# An antibody Fv against a bacterial large polyvalent protein-associated domain-containing protein

Target sequence: MGIEEILQRDSKYKYMLLGRMQSDCEYYLGFGNRNQSRLWAGNEEKQIEYMKQLYNSFDEDEKPQWLSMSQILDYARQMIPSAE

Starting Fv: VH: EVQLLESGGGLVQPGGSLRLSCAASGFTDEYYLMSWVRQAPGKGLEWVSSIQELIGSTYYADSVKGRFTISRDNSKNTLYLQMNSLRAEDTAVYYCARTDLIIGSSDPDSDVWGQGTTVTVSS VL: QAVLTQPASLSASPGASASLTCTLRSGISVGDVAVYWYQQKPGSPPQYLLRYYSDKFKQQGSGVPSRFSGSKDASANAGILLISGLQSEDEADYYCMIISSLRLVFGGGTKLTVL

Backbone model:
């Protein structure tokens, strides 16, 4: 399922997926030893890009309080060696 | 109006177990976060554990991982905290809290706490 | 490194204003989170005062006087609780909190003394 199809789903599905993708990042950075196979999107770059698009798909009043864009960018910093 | 009522506290010896309950009197929405927060005598607020119904994920403070289990019975609108292998440092008032997860929620009761239940771990 | 830092104590005179700060560690932008504030008096549970995300998205707790208000100082990466027209009953412990990764993250609390 591609990101365009995901973004067309109802809010409940999108909240569940965003929460799952955040949990995948936490595992990857912790006991997962940076194993990309546990990332829902399959790799670090796609994971972060999908999380950004999911987050931005919510109107301002529907943004989740458990995850911010700042946290998503922090996951990117830790999961993706600097784009240097 | 949503109200939370904790129960199940008491005096227990080190190594013992207790189960705390938090009964909710009101509508629950899967976009709420349910948490246990404790406060030791003379100390600040310490988050213990959370459960979010929609995601099904549970989270624990490092100090309680492997010893405490948070759970919820949706049919009874009740949150539980199973506490095993209790230690003296677990002595505290335990609060349950319900927090709205959506920034723009119009619910005037977006954050609700119970009155607390006291757990004392002592020989 | 603590996620939320609050000064341990603050004193102010009756009728004056107190500005209580809640500073987020680097890596978490105050602009991206709602900051929750609680008042706690001795022997009582914490009482929810308000939360502040932005001027458009803020909420006052039920029964909380309008002299309590929230704001943010982006340059300091801090949430702010402003208490104007201080009264003796405002003497209490004040905690800030944010939700991060489905955890409640509390500051250490500020003891406000009204002289």
């Amino acid at each position: 399922m591609g990101i365009e199809e995901i973004l067309q789903r109802d809010s409940k599905y999108k909240y569940m997926l965003l929460g799952r993708m955040q949990s995948d990042c936490e595992y990857y950075l912790g006991f997962g030893n940076r194993n990309q196979s546990r990332l829902w999107a399959g790799n670090e770059e796609k994971q972060i890009e999908y999380m950004k698009q999911l987050y931005n798909s919510f109107d301002e009043d529907e943004k989740p309080q458990w995850l911010s864009m700042s946290q998503i960018l922090d996951y990117a910093r830790q999961m993706i060696p600097s784009a240097e | 109006e949503v109200q939370l009522l904790e129960s199940g506290g008491g005096l227990v010896q080190p190594g013992g177990s207790l189960r705390l309950s938090c009964a909710a009197s009101g509508f629950t929405d899967e976009y709420y976060l349910m948490s246990w927060v404790r406060q030791a005598p003379g100390k600040g607020l310490e988050w213990v554990s959370s459960i979010q119904e929609l995601i099904g994920s549970t989270y624990y403070a490092d100090s309680v991982k492997g010893r405490f289990t948070i759970s919820r019975d949706n049919s009874k609108n009740t949150l539980y905290l199973q506490m095993n292998s209790l230690r003296a440092e677990d002595t505290a008032v335990y609060y349950c809290a319900r927090t709205d997860l959506i920034i723009g929620s119009s619910d005037p009761d977006s954050d609700v706490w119970g009155q607390g239940t006291t757990v004392t771990v002592s020989s | 490194q603590a996620v939320l830092t609050q000064p341990a104590s603050l004193s102010a005179s009756p009728g004056a204003s107190a500005s209580l700060t809640c500073t987020l560690r680097s890596g978490i932008s105050v602009g991206d989170v709602a900051v929750y504030w609680y008042q706690q008096k001795p022997g009582s549970p914490p009482q929810y005062l308000l939360r502040y995300y932005s001027d458009k998205f803020k909420q006052q707790g039920s029964g909380v006087p309008s002299r309590f208000s929230g704001s943010k100082d982006a340059s300091a990466n801090a949430g702010i609780l402003l208490i104007s027209g201080l009264q003796s009953e405002d003497e209490a412990d004040y905690y800030c909190m944010i939700i991060s990764s489905l955890r409640l993250v509390f500051g250490g609390g500020t003891k406000l003394t009204v002289l």

The target is a bacterial large polyvalent protein-associated domain-containing protein, or possibly one domain of it. Binder residues carry H: or L: for the heavy or light chain, and target residues have no prefix. Numbering is sequential along each chain and follows no antibody scheme.

The site combines a helical face, including K12, Y15, M16 and Q22, with a stretch from E60 to Q71 that contains a loop. In the starting design, CDR-H1 and CDR-H2 meet the helical face, while CDR-H3 pairs its backbone with D61, K63 and Q65. The light chain lies mainly along the stretch from E60 to Q71.

All structures and effects on binding here are computed, not measured. Each trial mutates the best design so far, called the incumbent, and is compared with it.

## The light-chain loops and CDR-H3

Trial 1 introduces L:I28F, L:F57I and L:S100H. Carrying these, the binder is predicted to bind far better than the starting design. L:I57 rests against E60 and D61, as the phenylalanine did. L:H100 lies against Q71 where serine made a hydrogen bond, and L:F28 gives up a marginal contact with S70. Elsewhere, H:Y59 loses its hydrogen bond to S23. These contacts do not explain so large a gain, and no single mutation can be credited. All three are carried forward.

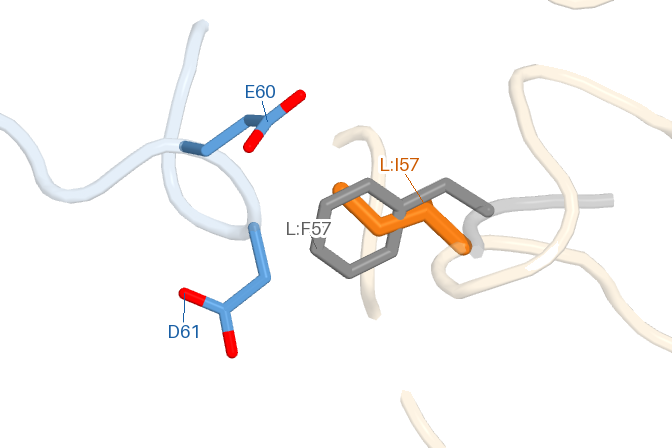
L:F57I beside E60 and D61, with the old side chain in gray, the new one in orange and target residues in blue. These views use one predicted model apiece and draw its polar contacts as dashes; only those that persist from model to model count as bonds in the text.

Trial 2 combines H:L101K, H:G104P and L:Y53F. Per the model, they probably lower affinity sharply. H:L101 pairs with the Q65 backbone and leans on W66, whereas lysine finds no stable contact. H:P104 touches D61, E62, K63 and Q65 but loses glycine's backbone hydrogen bond with D61, and L:F53 leaves E60. Proline restricts the backbone and has no amide hydrogen, so disrupted pairing along CDR-H3 is a plausible cause. The incumbent stays.

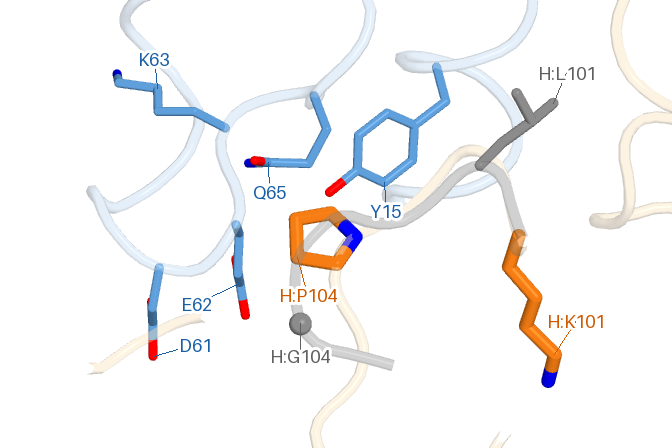
H:G104P and H:L101K near Y15, D61, K63 and Q65, with the old binder laid onto the new pose.

In trial 3, once H:I103H and L:S101Q are in place, the binder is expected to hold the target much more loosely. Histidine keeps the backbone pairing with K63 and adds a hydrogen bond to the P64 backbone, but loses isoleucine's contact with D61. L:Q101 forfeits serine's hydrogen bond to Q71 and only grazes the surrounding residues, perhaps because it is too long for that position. Neither mutation is kept.

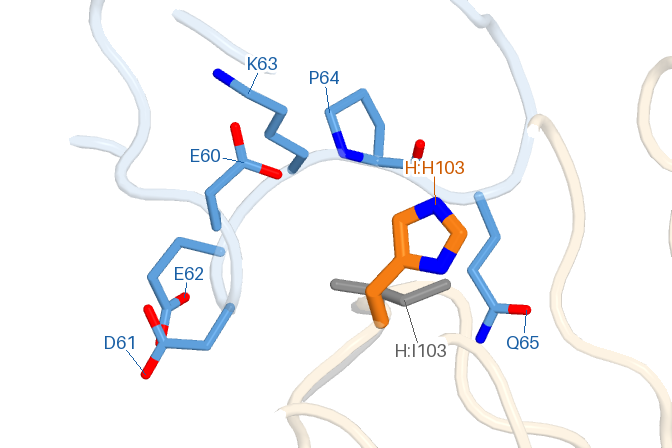
H:I103H beside the target stretch from E60 to Q65.

## The helical face

Trial 4 makes H:Y31F, H:L54I and H:L101D. Put simply, the modelled binder sticks to the target far less tightly, and the set is dropped. H:F31 still meets Y15, while H:I54 keeps K12 and M16 but loses Y15. H:D101 preserves leucine's contacts with Q65 and W66. Placing a carboxylate against tryptophan may nevertheless be costly, since the charge must shed water without gaining a positive partner.

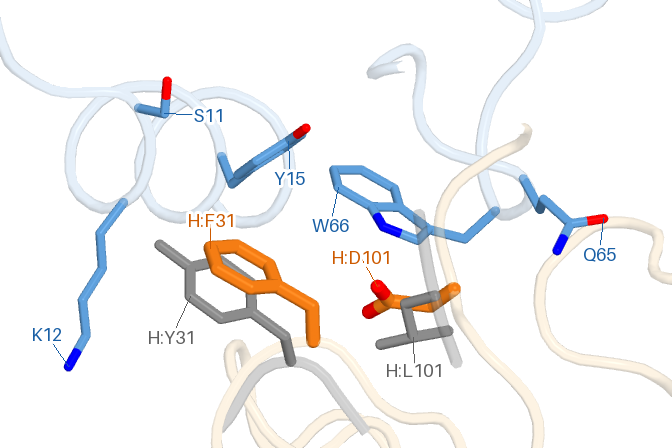
H:L101D and H:Y31F with K12, Y15, Q65 and W66.

Trial 5 pairs H:L54E with L:S101R. Carrying both, the binder is predicted to bind worse than the incumbent, which is retained. Leucine's packing across K12, Y15 and M16 dwindles to faint glutamate contacts with K12 and M16. L:R101 trades the hydrogen bond to Q71 for a salt bridge with E26. The new ion pair apparently does not repay what is lost.

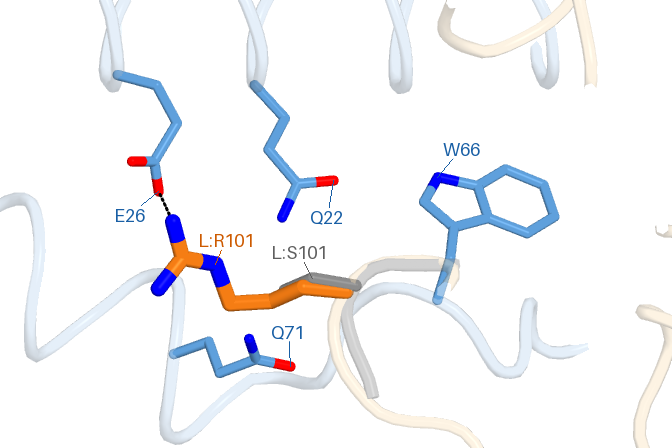
L:S101R among Q22, E26, W66 and Q71.

## The acidic patch and neighbouring Y15

Trial 6 introduces H:I103R and L:D32E. Per the model, the pair probably boosts affinity for the target. Arginine gives up isoleucine's packing against D61 and Q65 but keeps both packing and backbone pairing with K63. It adds a salt bridge with E60 and hydrogen bonds to Y55 and the E60 backbone, as suits a long, positive hydrogen-bond donor beside an acidic patch. The longer L:E32 retains aspartate's contacts with S68 and S70 and also reaches the S70 backbone. Either mutation may contribute, and both enter the incumbent.

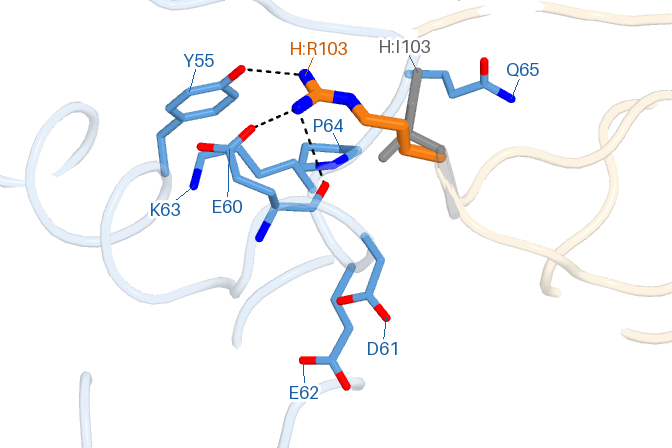
H:I103R with Y55 and the stretch from E60 to Q65.

In trial 7, with H:L54P and H:I102R installed, the binder is expected to bind more loosely. Proline retains only M16 from leucine's contacts on the helix. H:R102 makes backbone hydrogen bonds to Y15 and Q65 but lacks isoleucine's packing against Y15 and E62. H:I55 also leaves G19 and W66, and H:D29 replaces H:E30 as the salt-bridge partner of K12. Reduced nonpolar cover of the helix may explain the decline, and the incumbent stands.

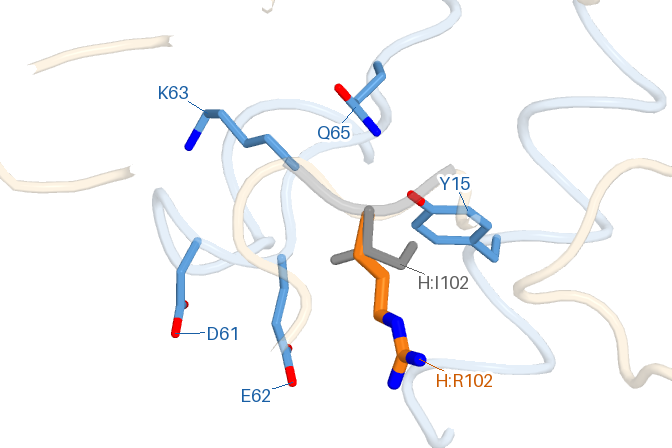
H:I102R near Y15, E62 and Q65.

Trial 8 adds H:E30D to the same pair, H:L54P and H:I102R. In short, the predicted hold is again weaker than the incumbent's. Aspartate maintains the salt bridge with K12 and also lies against that residue, but positions H:54 and H:102 still lose their packing against Y15. The shorter acid does not rescue the pair, and none of the three is retained.

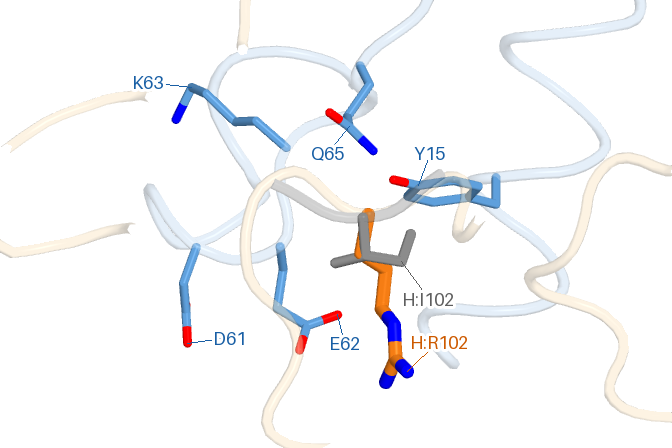
H:I102R with Y15, D61, E62, K63 and Q65.

## The light chain at Q65 and Q71

Trial 9 tests L:Y36Q and L:H100S. Carrying these, the binder is predicted to bind about as well as the incumbent, which remains in place. Glutamine preserves the hydrogen bond to Q65 without tyrosine's packing, and serine only brushes W66 and Q71. This suggests that neither ring is essential here, although opposing effects could cancel.

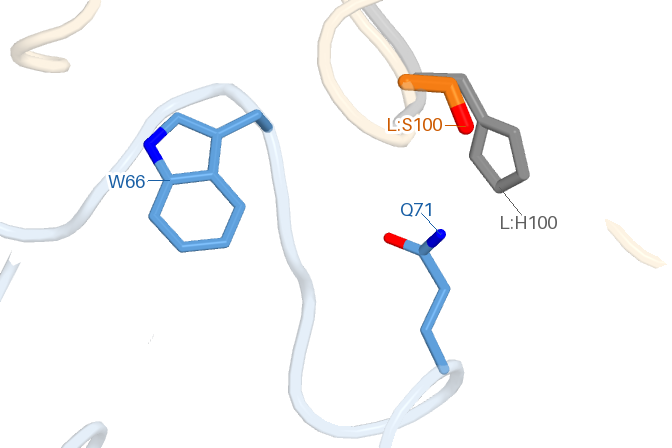
L:H100S beside W66 and Q71.

Trial 10 makes L:I99L and L:H100Q. According to the model, they probably lower affinity, and both are set aside. L:L99 meets Q65 as isoleucine did, while L:Q100 loses most of histidine's contact with Q71. A similar loss is tolerated in trial 9, so the altered branching at L:99 may matter, but the contacts do not settle the cause.

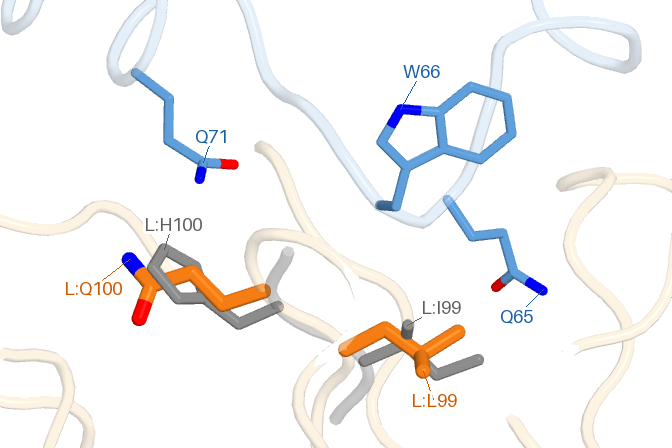
L:I99L and L:H100Q with Q65, W66 and Q71.

## CDR-H3 along the target loop

In trial 11, once H:I102P, L:I57V and L:H100Q are introduced, computed binding becomes much looser. Proline pairs with the Q65 backbone but abandons isoleucine's contacts with Y15 and E62. L:V57 exchanges E60 for Q65 while keeping D61, and L:Q100 now hydrogen-bonds to Q71. The binder shifts on the target, separating H:Y31 from Y15, H:L54 from K12 and H:I55 from W66. New contacts, including those with R20 and E26, apparently fail to compensate. The incumbent is unchanged.

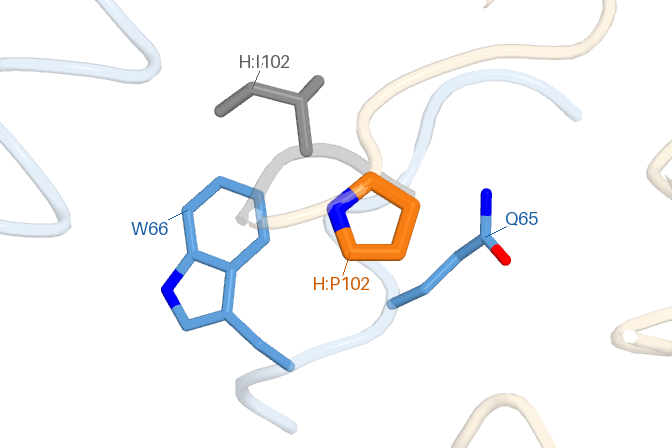
H:I102P near Q65 and W66, with the old binder laid onto the new pose.

Trial 12 combines H:L101S and H:R103Y. Put simply, the binder is predicted to stick far less tightly, and the pair is discarded. Serine loses the backbone pairing with Q65 and scarcely reaches W66. Tyrosine lies against Q65, with none of arginine's bonds to Y55, E60 or K63. The binding position shifts, plausibly because CDR-H3 is released at both residues at once.

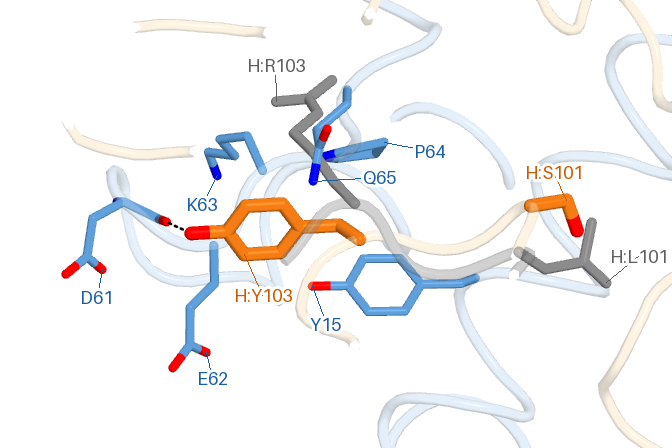
H:R103Y and H:L101S near Y15 and the stretch from D61 to Q65, with the old binder laid onto the new pose.

Trial 13 introduces H:R103L and L:I57K. Carrying them, the binder is predicted to bind far worse than the incumbent, so neither is kept. The model cannot place this variant reliably, which leaves its contacts unknown. On chemical grounds, leucine cannot reproduce arginine's side-chain bonds to Y55 and E60. The effect of replacing the isoleucine beside E60 and D61 with lysine cannot be separated from that loss.

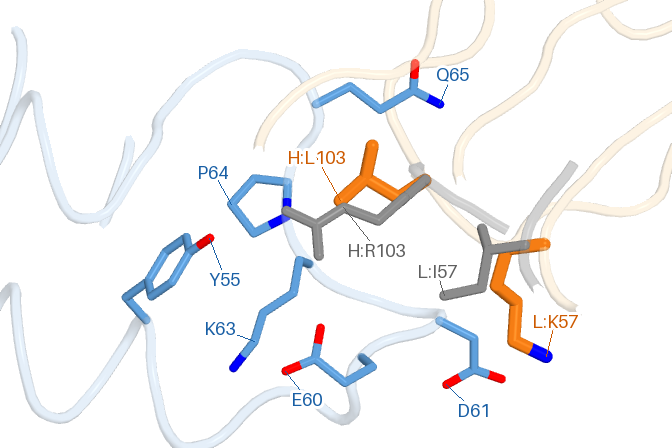
H:R103L and L:I57K with Y55, E60, D61 and K63.

## The surroundings of W66

Trial 14 pairs H:L101V with L:L102T. Per the model, they probably leave affinity about where it is, and the incumbent stays. Valine keeps the Q65 backbone pairing and the W66 contact, suggesting that a smaller aliphatic residue can serve at H:101. Threonine also remains against W66. L:S101 loses its hydrogen bonds with Q22 and W66, and L:Y36 its packing against Q65, at no evident net cost.

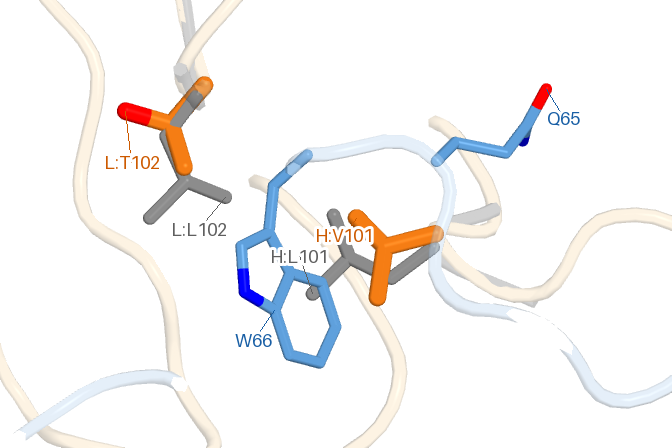
H:L101V and L:L102T beside Q65 and W66.

In trial 15, with L:Y36L and L:S101R in place, the binder is expected to bind much more loosely. Leucine cannot form the side-chain hydrogen bond to Q65 that both tyrosine and glutamine supply, and it hardly meets that residue. L:R101 keeps the W66 backbone pairing and again bridges to E26, but loses serine's bonds to Q22 and Q71. Leaving these target glutamines without their partners may account for the drop. Both mutations are rejected.

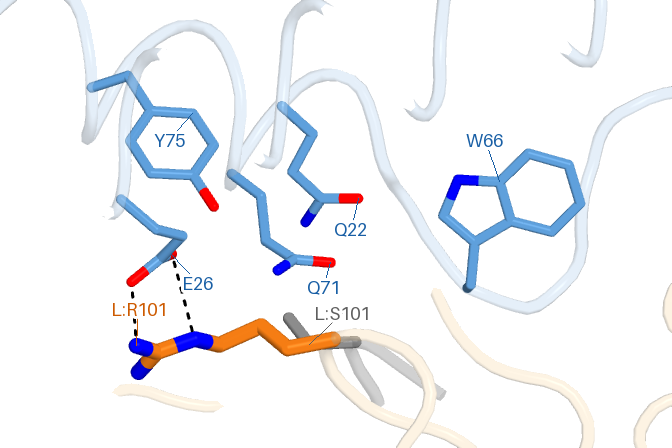
L:S101R with Q22, E26, W66, Q71 and Y75.

Trial 16 makes H:I55L and L:Y53R. In plain terms, the modelled binder sticks less tightly, and the incumbent is retained. H:L55 covers G19 and W66 as before. L:R53 swaps tyrosine's slight contact with E60 for a hydrogen bond to Q65. Meanwhile, L:Y36 and L:I99 stop packing against Q65, and H:R103 exchanges its bond to the E60 backbone for one to that of P64. The added arginine may disturb an already well-occupied region.

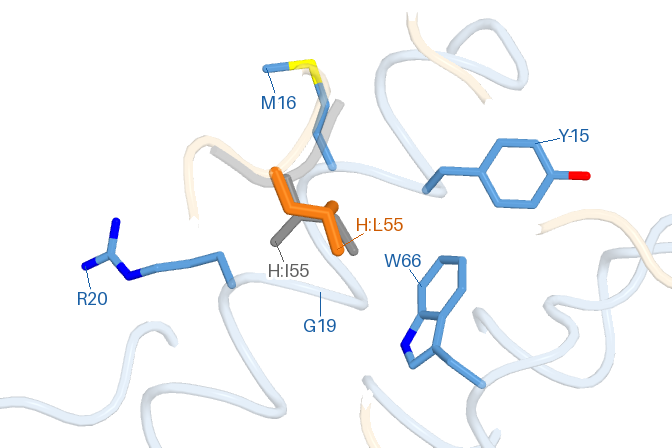
H:I55L among Y15, M16, G19, R20 and W66.

Trial 17 tests L:H100R and L:L102F. Carrying both, the binder is predicted to bind better than the incumbent and replaces it. Each position keeps its partner, Q71 for L:R100 and W66 for L:F102. Nearby, H:L54 exchanges K12 for W66 and H:I55 exchanges W66 for M16, while L:Y53 gains a hydrogen bond to E60. Phenylalanine may offer the tryptophan a broader nonpolar face, although the gain belongs to the pair.

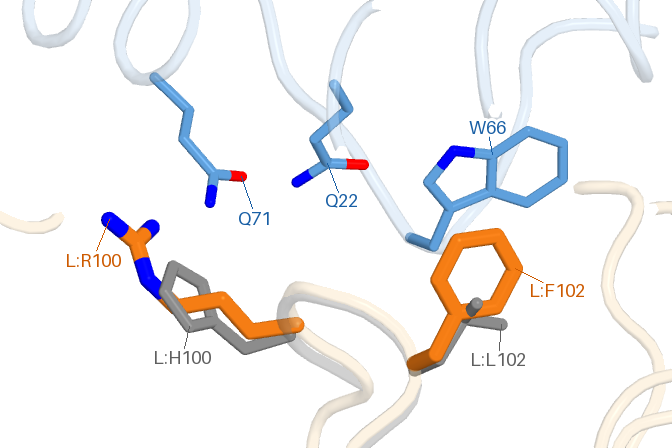
L:H100R and L:L102F with Q22, W66 and Q71.

Trial 18 combines H:L54P, H:T99H and L:F102R. Per the model, they probably reduce affinity, and they are not carried forward. Proline loses leucine's contacts with Y15, M16 and W66, while position H:99 has no consistent target contact before or after. L:R102 stays against W66 and adds a hydrogen bond to Q22, but L:Y53 loses its bond to E60. Lost nonpolar packing at H:54 is again a plausible contributor.

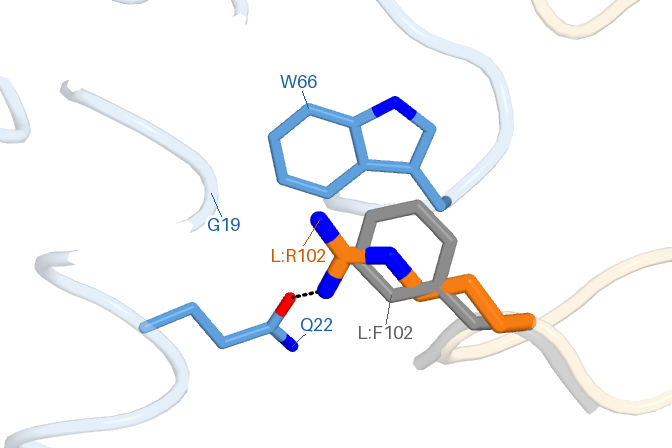
L:F102R near G19, Q22 and W66.

## The whole interface

The best design is the one from trial 17. It differs from the start by H:I103R, L:I28F, L:D32E, L:F57I, L:S100R and L:L102F. It is predicted to bind far better than the starting Fv, and its interface is modelled with confidence.

Final Fv: VH: EVQLLESGGGLVQPGGSLRLSCAASGFTDEYYLMSWVRQAPGKGLEWVSSIQELIGSTYYADSVKGRFTISRDNSKNTLYLQMNSLRAEDTAVYYCARTDLIRGSSDPDSDVWGQGTTVTVSS VL: QAVLTQPASLSASPGASASLTCTLRSGFSVGEVAVYWYQQKPGSPPQYLLRYYSDKIKQQGSGVPSRFSGSKDASANAGILLISGLQSEDEADYYCMIIRSFRLVFGGGTKLTVL

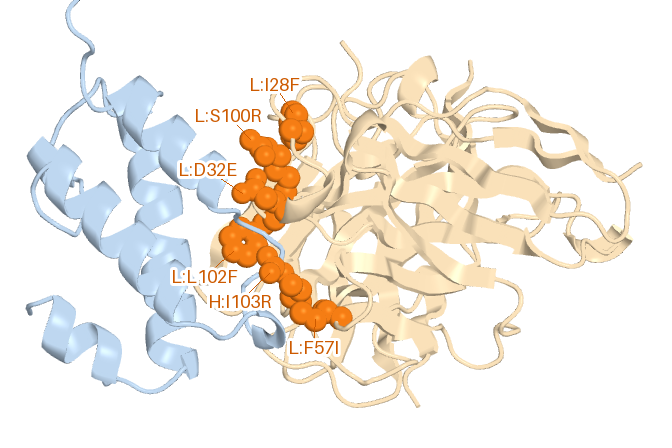
The final complex, with the target in pale blue, the binder in pale orange and side chains that differ from the start as orange spheres.

The predictions favor a CDR-H3 that pairs its backbone with D61, K63 and Q65. Because mutations come in groups, the preferences at individual positions are inferences. The favored loop has leucine or valine at H:101 against W66, isoleucine at H:102 against Y15 and E62, arginine at H:103 reaching Y55 and E60, and glycine at H:104.

Around that loop, the predictions favor nonpolar cover for Y15, M16 and W66, supplied by H:Y31, H:L54, H:I55 and L:F102. The target's polar residues call for well-placed hydrogen-bond partners: tyrosine or possibly glutamine at L:36 for Q65, a small serine at L:101 for Q22 and Q71, and glutamate at L:32 for S70. The best design also has an acid at H:30 beside K12, isoleucine at L:57 and arginine at L:100, a position that appears more tolerant.

The predictions disfavor designs with proline at H:54, H:102 or H:104, a charged or polar residue at H:101, a replacement for H:R103, or a long side chain at L:101. A new salt bridge or hydrogen bond seldom improves predicted binding when existing backbone pairing or nonpolar cover of the helix is lost along with it.